Student: A tryptophan sits on a helix at the binding site of this target, a response regulatory domain-containing protein. The binder is a nanobody.

Target sequence: MSVSKVLVVDDSPAHLENLKNIVSQAGCRVIQASSGTEAVALTKKEKPDLVLMDIVMDDLDGYGACREIMNDETTKDTPVVFVSTKNNRADKLWAEKQGARGLICKPYKDSEIIDVIKKY

Starting nanobody: QVQLQESGGGLVQAGGSLRLSCVASGRNLDEDLNVWFRQAPGKERKFVAAIFGGRTDYAESVKGRFTISRDNAKNTVHLQMNSLKPEDTAVYYCHSVSSDDDSEYWGKGTQVTVSS

In silico complex, binder last:
């Protein structure tokens, strides 16, 4: 298994806890962030193998955080996958433009998260 | 029936400015992904700038010189082009991706020519 450390990002404590539980059950160490700004900082500090991130957050949203990760030479290779209620074609295209590797729509099945972990 | 119409192109000397407009009819653009592309003669169509919600993105070659914006009252997307270079010469196309469904729309393009 190549993915061992996963950063999970959501400003909803309930959504964050649910995602943490799935990732932990897949055998990965979990790092948590509750904002886009925190997500960027922790990606630099912790160098996770994968970032799972909500889009809708105050301050710096997931799109902005992803762009900052991709604009930094030390973190630009980090795979970012969004986990969000936003799943229209415009949202998917914008996600790709920000450098994201994918988008999982809430509500999601546990298997969708596990499949993303296995993909990387 | 959705239509996009570009305007504001023309001939301008290097260092000059132009403001392109894309007016939509048949659909409100304010929630859509709106994009400017350009195509130089013999080249593939290339991304220039995009606006989605309050968020913008730019091709590296135009950052700091071009600004995309939206005027929701006039249902219009603008591209302000400053410090123009001969390399900016192209047909500029307005593109819209619907936030409601998978529909996409293209304008017919407007010519921008930058002389040295």

How do they meet?

Tutor: Every structure and outcome here is a computed prediction, not a laboratory measurement. Numbering runs sequentially along each chain, without an antibody scheme. The tryptophan is target W94, surrounded by binder L33 in CDR1 and A50, F52, R55 and D57 in CDR2. The nanobody's CDR3 loop meets target N88, R89, A90 and L93.

Student: Does the R55V/S98Y mutant hold on to the target more tightly?

Tutor: Seemingly not; its predicted grip loosens. Binder R55 starts with a salt bridge to target D61 and lies against Y63 and W94, while S98 in CDR3 only grazes target A90. Valine removes a charge and tyrosine adds bulk, but the mutant cannot be placed reliably, so neither can be singled out.

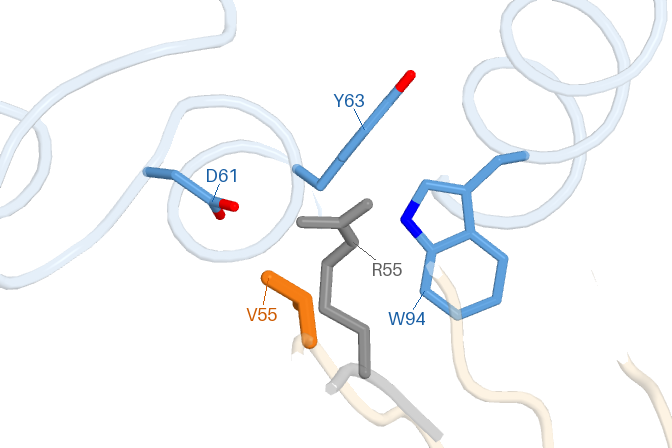
R55V beside target D61, Y63 and W94, with the old side chain gray, the new one orange and target residues blue. These views use one predicted model apiece and draw its polar contacts as dashes; the text goes by what most predictions agree on, which may be fewer bonds.

Student: Give a verdict on T56V: tighter, looser, or same binding?

Tutor: About the same, by prediction. Binder T56 in CDR2 has a backbone hydrogen bond to target R67, whereas the similarly sized valine just brushes R67 and W94. That bond may contribute little. The starting design stays.

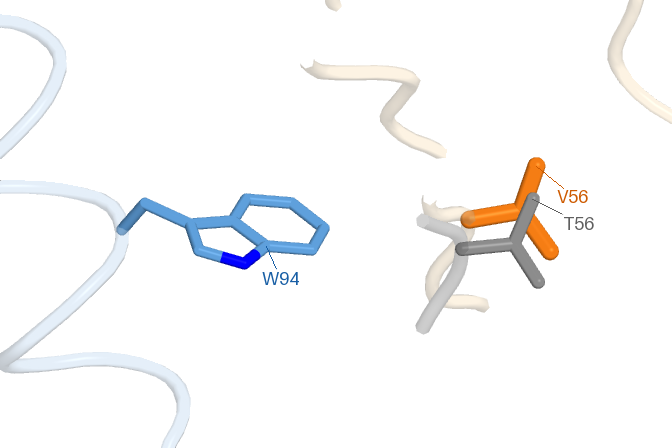
T56V beside target W94.

Student: After D57L/D102P, does the nanobody bind more or less avidly?

Tutor: Less avidly, the prediction suggests. Binder D57 rests against target W94 and K97, and D102 in CDR3 against target R89. Removing two acids near basic residues could be costly, as could restricting the loop with proline, but there is no dependable structure to decide.

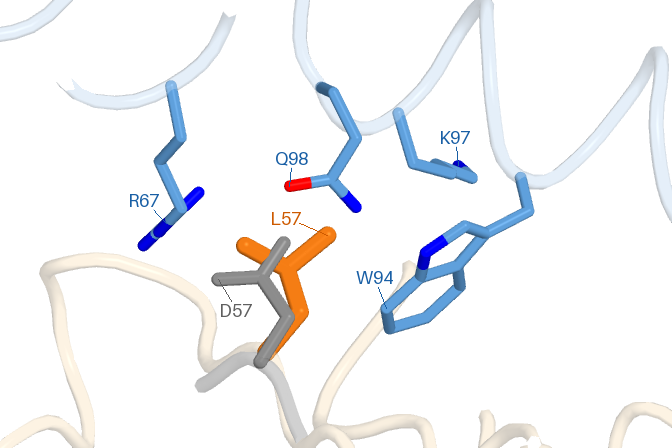
D57L among target R67, W94, K97 and Q98.

Student: Does D101T/E104L tend to improve or spoil binding?

Tutor: It tends to spoil predicted binding. In the binder's CDR3, D101 hardly reaches target R89, while E104 forms a salt bridge with it. Leucine cannot pair with a charge, which is a plausible cause, though the mutations come together and the new contacts are uncertain.

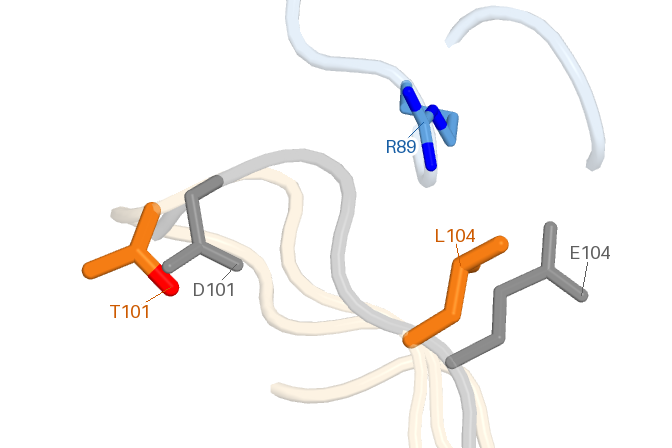
E104L and D101T near target R89.

Student: Is L33I/A50K/S98T worth pursuing for binding?

Tutor: No, it is predicted to bind worse. Binder L33 nestles against target A90, L93 and W94, binder A50 touches W94, and binder S98 is peripheral. Isoleucine and threonine branch close to the backbone, and lysine puts a long, charged chain beside the tryptophan. Any of these might disturb the fit, and no clear pose emerges.

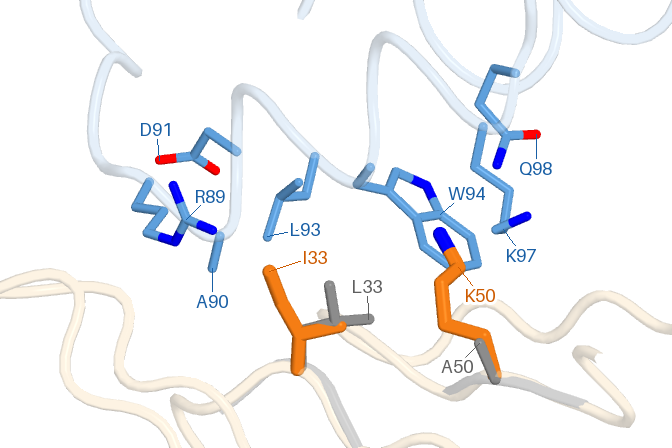
L33I and A50K laid onto the earlier design's pose, near target A90, L93, W94 and K97.

Student: Does G53Q/S99A grip the target more tightly?

Tutor: Seemingly yes; predicted binding improves. Binder G53 in CDR2 has no lasting contact, and glutamine just reaches target K86. In CDR3, A99 keeps serine's backbone hydrogen bond to target N88, which needs no hydroxyl. Binder A50 loses its contact with W94. These contacts do not explain the gain, but both mutations carry forward in the best design so far.

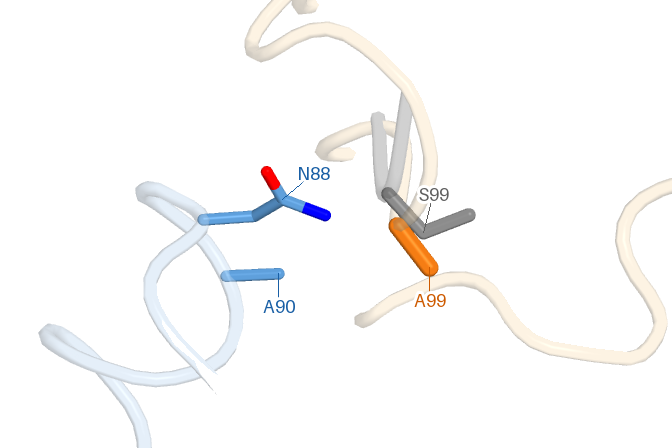
S99A beside target N88 and A90.

Student: What is the verdict on F52Y/R55G/A99S: tighter, looser, or the same?

Tutor: Far looser, as modelled, with no trustworthy pose. Binder F52 sits among target Y63, A90, D91 and W94, where an added hydroxyl might be hard to accommodate. Glycine also removes the R55 salt bridge, and position 99 reverts to serine. Their separate effects are unresolved here.

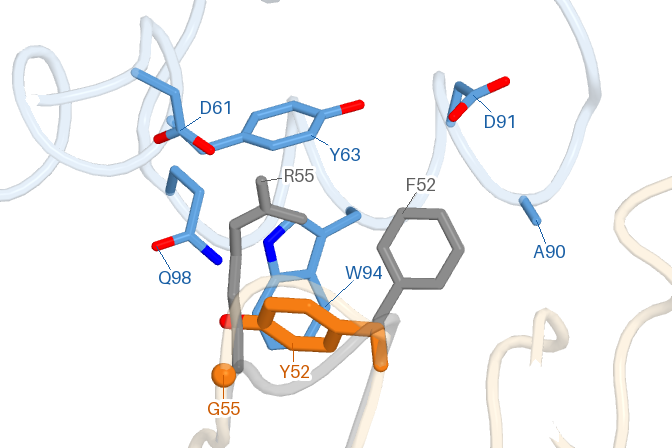
F52Y and R55G laid onto the earlier design's pose, near target D61, Y63, D91 and W94.

Student: After R55S/V97I/A99P, is binding more or less avid?

Tutor: Much less avid, in the prediction. Binder V97 in CDR3 fits against target R89, A90 and L93, so isoleucine's extra carbon may crowd it. But serine also gives up the pairing with target D61, and proline constrains a backbone that bonds to target N88. Without a settled pose, the cause stays open.

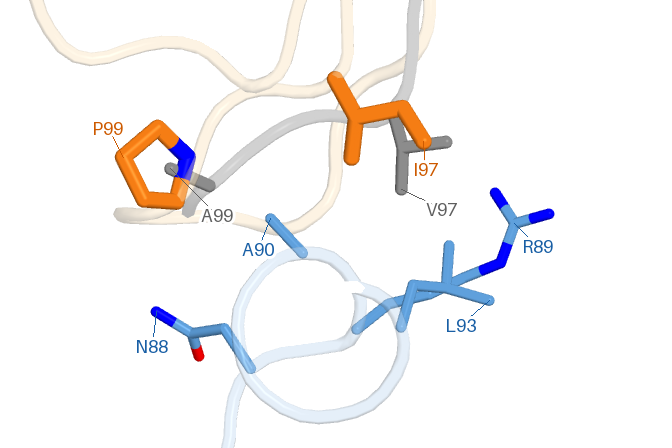
V97I and A99P beside target N88, R89, A90 and L93.

Student: Could you tell me whether F52W/D57Y improves or spoils binding?

Tutor: It is expected to spoil it badly. In the best design so far, binder F52 and D57 both touch target W94, and D57 also forms a salt bridge with target R67. Two larger aromatics may overfill this space while sacrificing the charge pair, although the mutant's placement is uncertain.

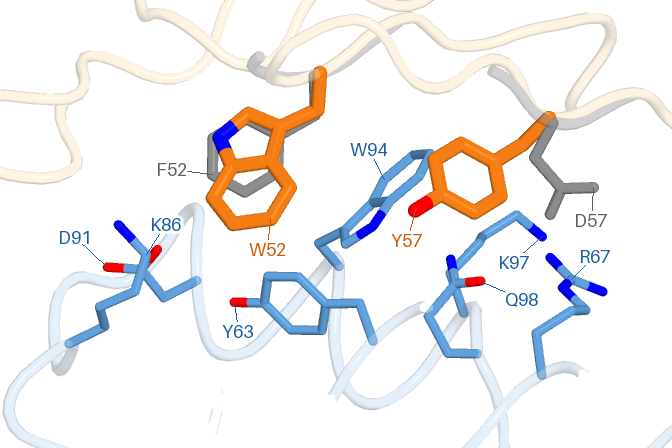
F52W and D57Y laid onto the earlier design's pose, near target Y63, R67, W94 and K97.

Student: Is F52R/R55D/D102E worth pursuing?

Tutor: No, its computed binding is far worse. Arginine replaces the binder's ring against target W94, aspartate puts a negative charge where R55 pairs with target D61, and glutamate lengthens the side chain that bonds to target R89's backbone. Each could hurt, and no reliable pose separates them.

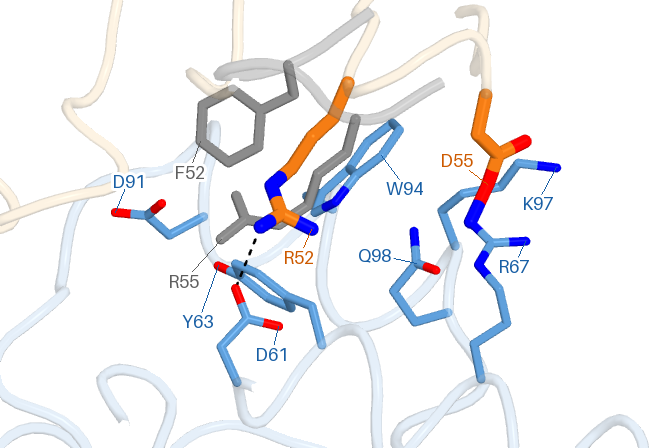
F52R and R55D among target D61, Y63, R67, D91 and W94.

Student: Does L33V alone hold on more tightly?

Tutor: Seemingly not; its modelled grip loosens and its position becomes uncertain. Binder L33 spans target A90, L93 and W94. Valine is still hydrophobic but one carbon shorter, so it may reach that patch less well with the nanobody seated as it is.

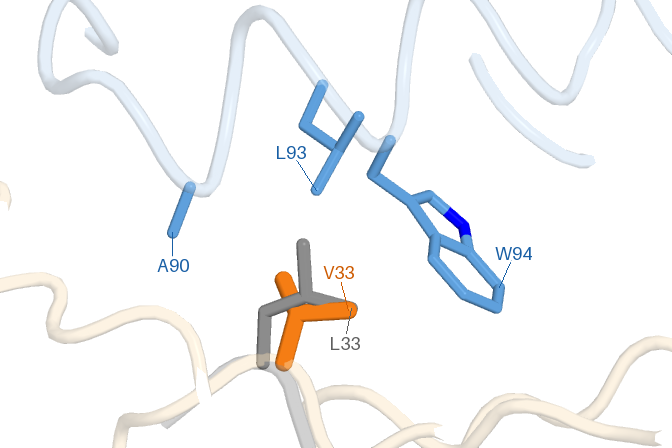
L33V facing target A90, L93 and W94.

Student: Tighter, looser, or the same with D102V?

Tutor: Looser, by prediction. Binder D102 leans on target R89 and hydrogen-bonds to its backbone, while valine makes only glancing contact. A nonpolar side chain cannot accept that bond, which probably accounts for the loss.

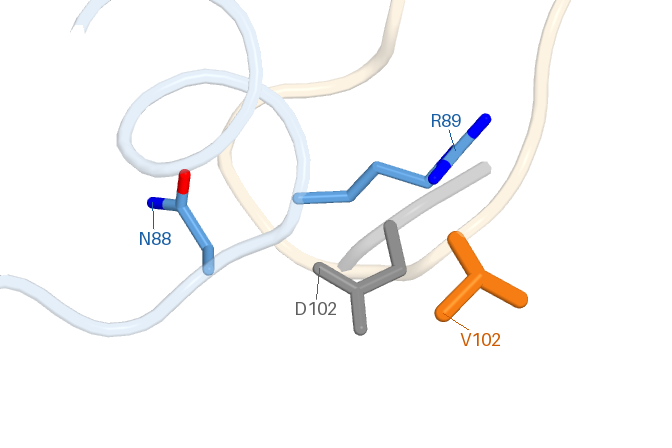
D102V beside target N88 and R89.

Student: With L33F/V97F, does the nanobody bind more or less avidly?

Tutor: Far less avidly, it seems from the prediction. Binder L33 and V97 both press against target A90 and L93. Two phenyl rings are probably too bulky for that shared stretch of helix, though no dependable pose confirms a clash.

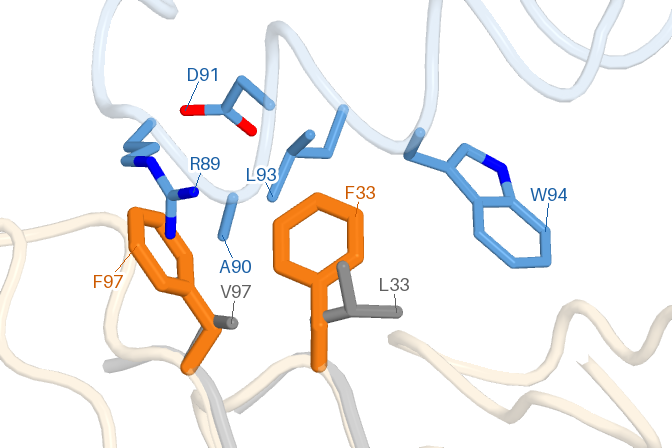
L33F and V97F laid onto the earlier design's pose, near target R89, A90, L93 and W94.

Student: Does E104D tend to improve binding or spoil it?

Tutor: It seems to do neither in the prediction. The shorter acid keeps the binder's salt bridge to target R89, suggesting that charge matters more than reach here. E104 stays.

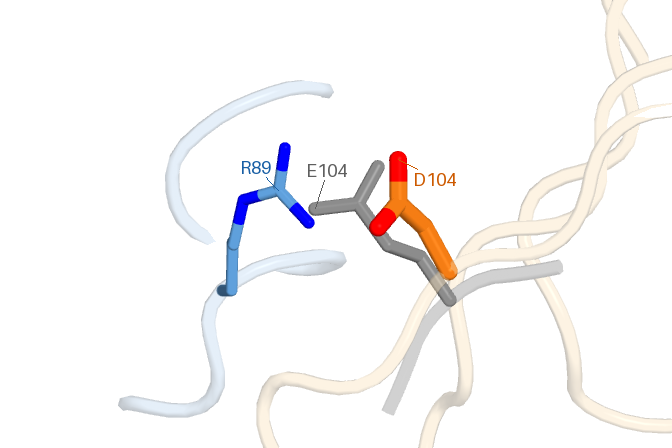
E104D beside target R89.

Student: Is R55G by itself worth pursuing?

Tutor: Yes, it is predicted to bind better, and it joins the best design so far. Glycine gives up arginine's contacts with target D61, Y63 and W94, and the nanobody shifts. Binder V35 in CDR1 now touches W94, framework F47 moves from target K97 to W94, and binder L33 gains K97. Binder V97 lets go of target R89 and A90.

Removing the side chain, or freeing the backbone, may allow a better seat around the tryptophan. Evidently the salt bridge is dispensable, and the poor showing of F52Y/R55G/A99S cannot be blamed on glycine alone.

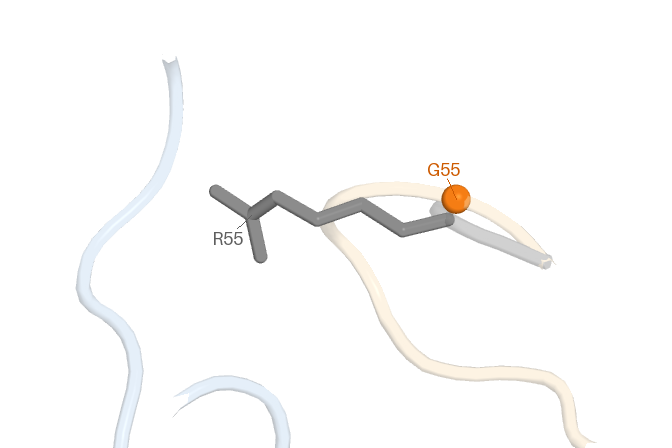
R55G, with the old binder laid onto the new pose and no target residue close enough to draw.

Student: Does E31D/L33V/N34L hold the target more tightly?

Tutor: Seemingly yes; predicted binding improves, and all three CDR1 mutations carry forward. Binder V33 touches target A90, L93 and W94, where leucine touches A90, W94 and K97. Binder position 31 loses a faint contact with A90, and position 34 has no steady contact either way. Elsewhere, binder G54 switches its backbone hydrogen bond from target D91 to K86, binder Q53 loses a bond to target N88, and binder K63 loses a salt bridge to target D61.

L33V alone does worse before the shift, so the new seating or the accompanying mutations may change what fits here.

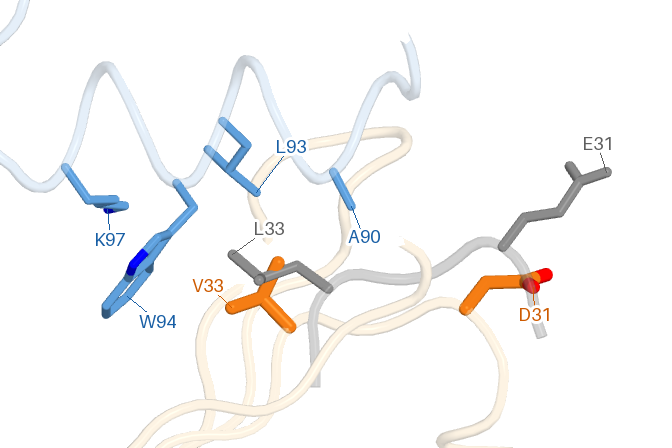
L33V and E31D with target A90, L93, W94 and K97.

Student: Your verdict on D100E?

Tutor: Much the same predicted binding. Binder D100 in CDR3 has a backbone hydrogen bond to target R89, while the longer glutamate makes no persistent contact. That bond seems to add little, and D100 stays.

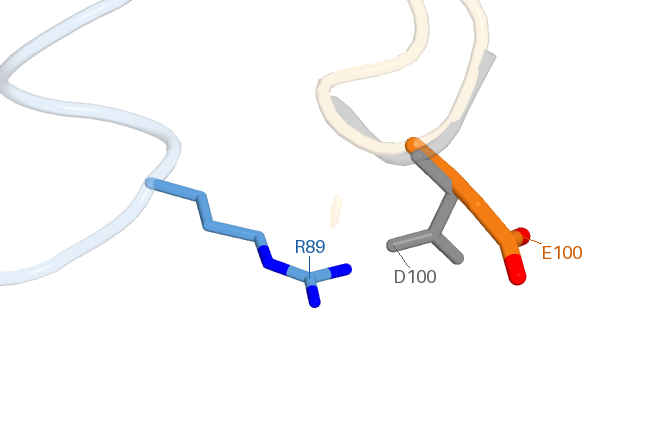
D100E near target R89.

Student: After V97W, is binding more or less avid?

Tutor: Far less avid, as computed. Binder V97 rests on target L93, and the mutant finds no convincing pose. Every mutant that enlarges this position fares much worse, and this one isolates the change, suggesting that there is little spare room.

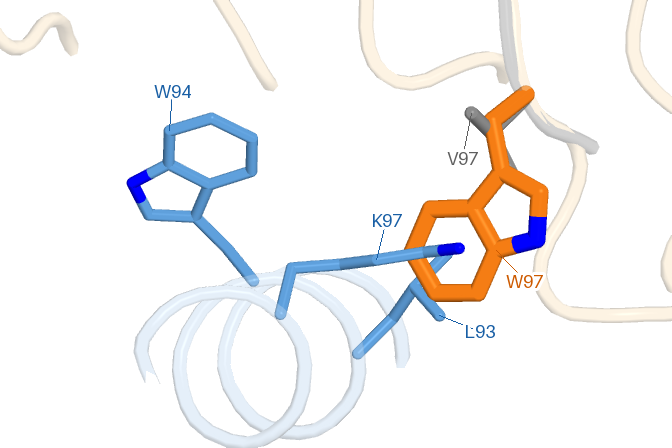
V97W laid onto the earlier design's pose, near target L93, W94 and K97.

Student: Would A99P improve or spoil binding?

Tutor: Apparently neither, in the prediction. Proline keeps binder A99's backbone hydrogen bond, now to target R89, and leans on R89 instead of A90. Since proline has no backbone NH, the bond presumably uses its carbonyl. A99 stays.

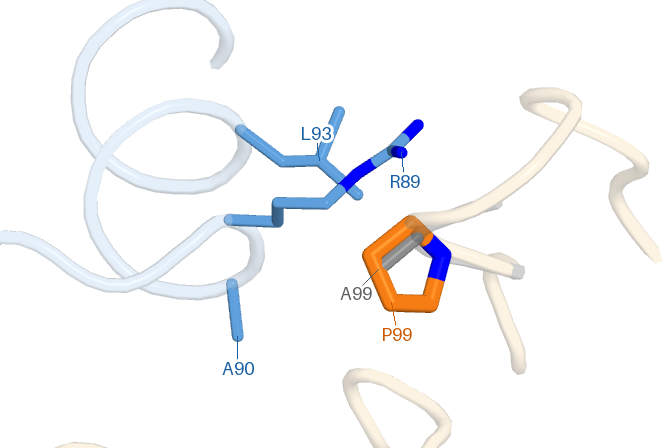
A99P beside target R89, A90 and L93.

Student: Which design comes out best overall?

Tutor: The one carrying E31D/L33V/N34L/G53Q/R55G/S99A. It is predicted to bind far better than the start, with moderate confidence in its interface.

Final nanobody: QVQLQESGGGLVQAGGSLRLSCVASGRNLDDDVLVWFRQAPGKERKFVAAIFQGGTDYAESVKGRFTISRDNAKNTVHLQMNSLKPEDTAVYYCHSVSADDDSEYWGKGTQVTVSS

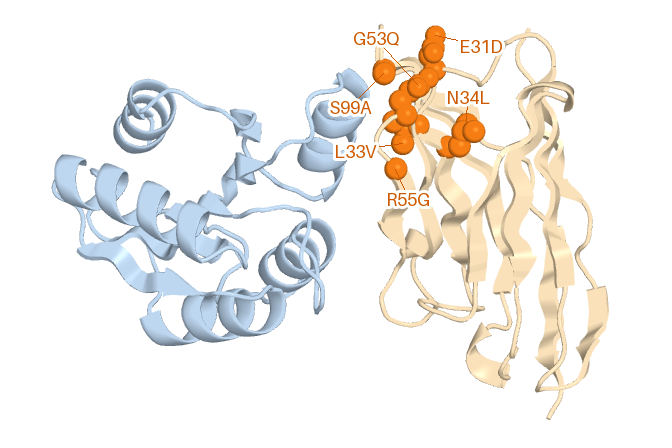
The whole final complex, with the target pale blue, the binder pale orange and side chains that differ from the start as orange spheres.

Student: What does this target want from a binder?

Tutor: The predictions favor a close, mostly hydrophobic enclosure of target W94, built from small side chains at binder V33, V35 and A50 and aromatic rings at F47 and F52, with a compact V97 against target L93. At binder position 55, they prefer glycine to the salt-bridging arginine.

Polar contacts surround that core. Binder D57 hydrogen-bonds to target W94 and pairs with R67, despite lying near the like-charged D61, and binder E104 now pairs with target K97. Backbone hydrogen bonds link binder G54 to target K86, binder Y58 to target R67, and binder A99 and D100 to target R89.

The predictions favor keeping acids at 57, 102 and 104, though that evidence precedes the shift and only at 102 is the loss of charge isolated. They tolerate proline at 99 and glutamate at 100. They argue against extra bulk at 97 and, less certainly because those mutations come in groups, against replacing F52, putting lysine at 50, or adding rings at 33 or 57.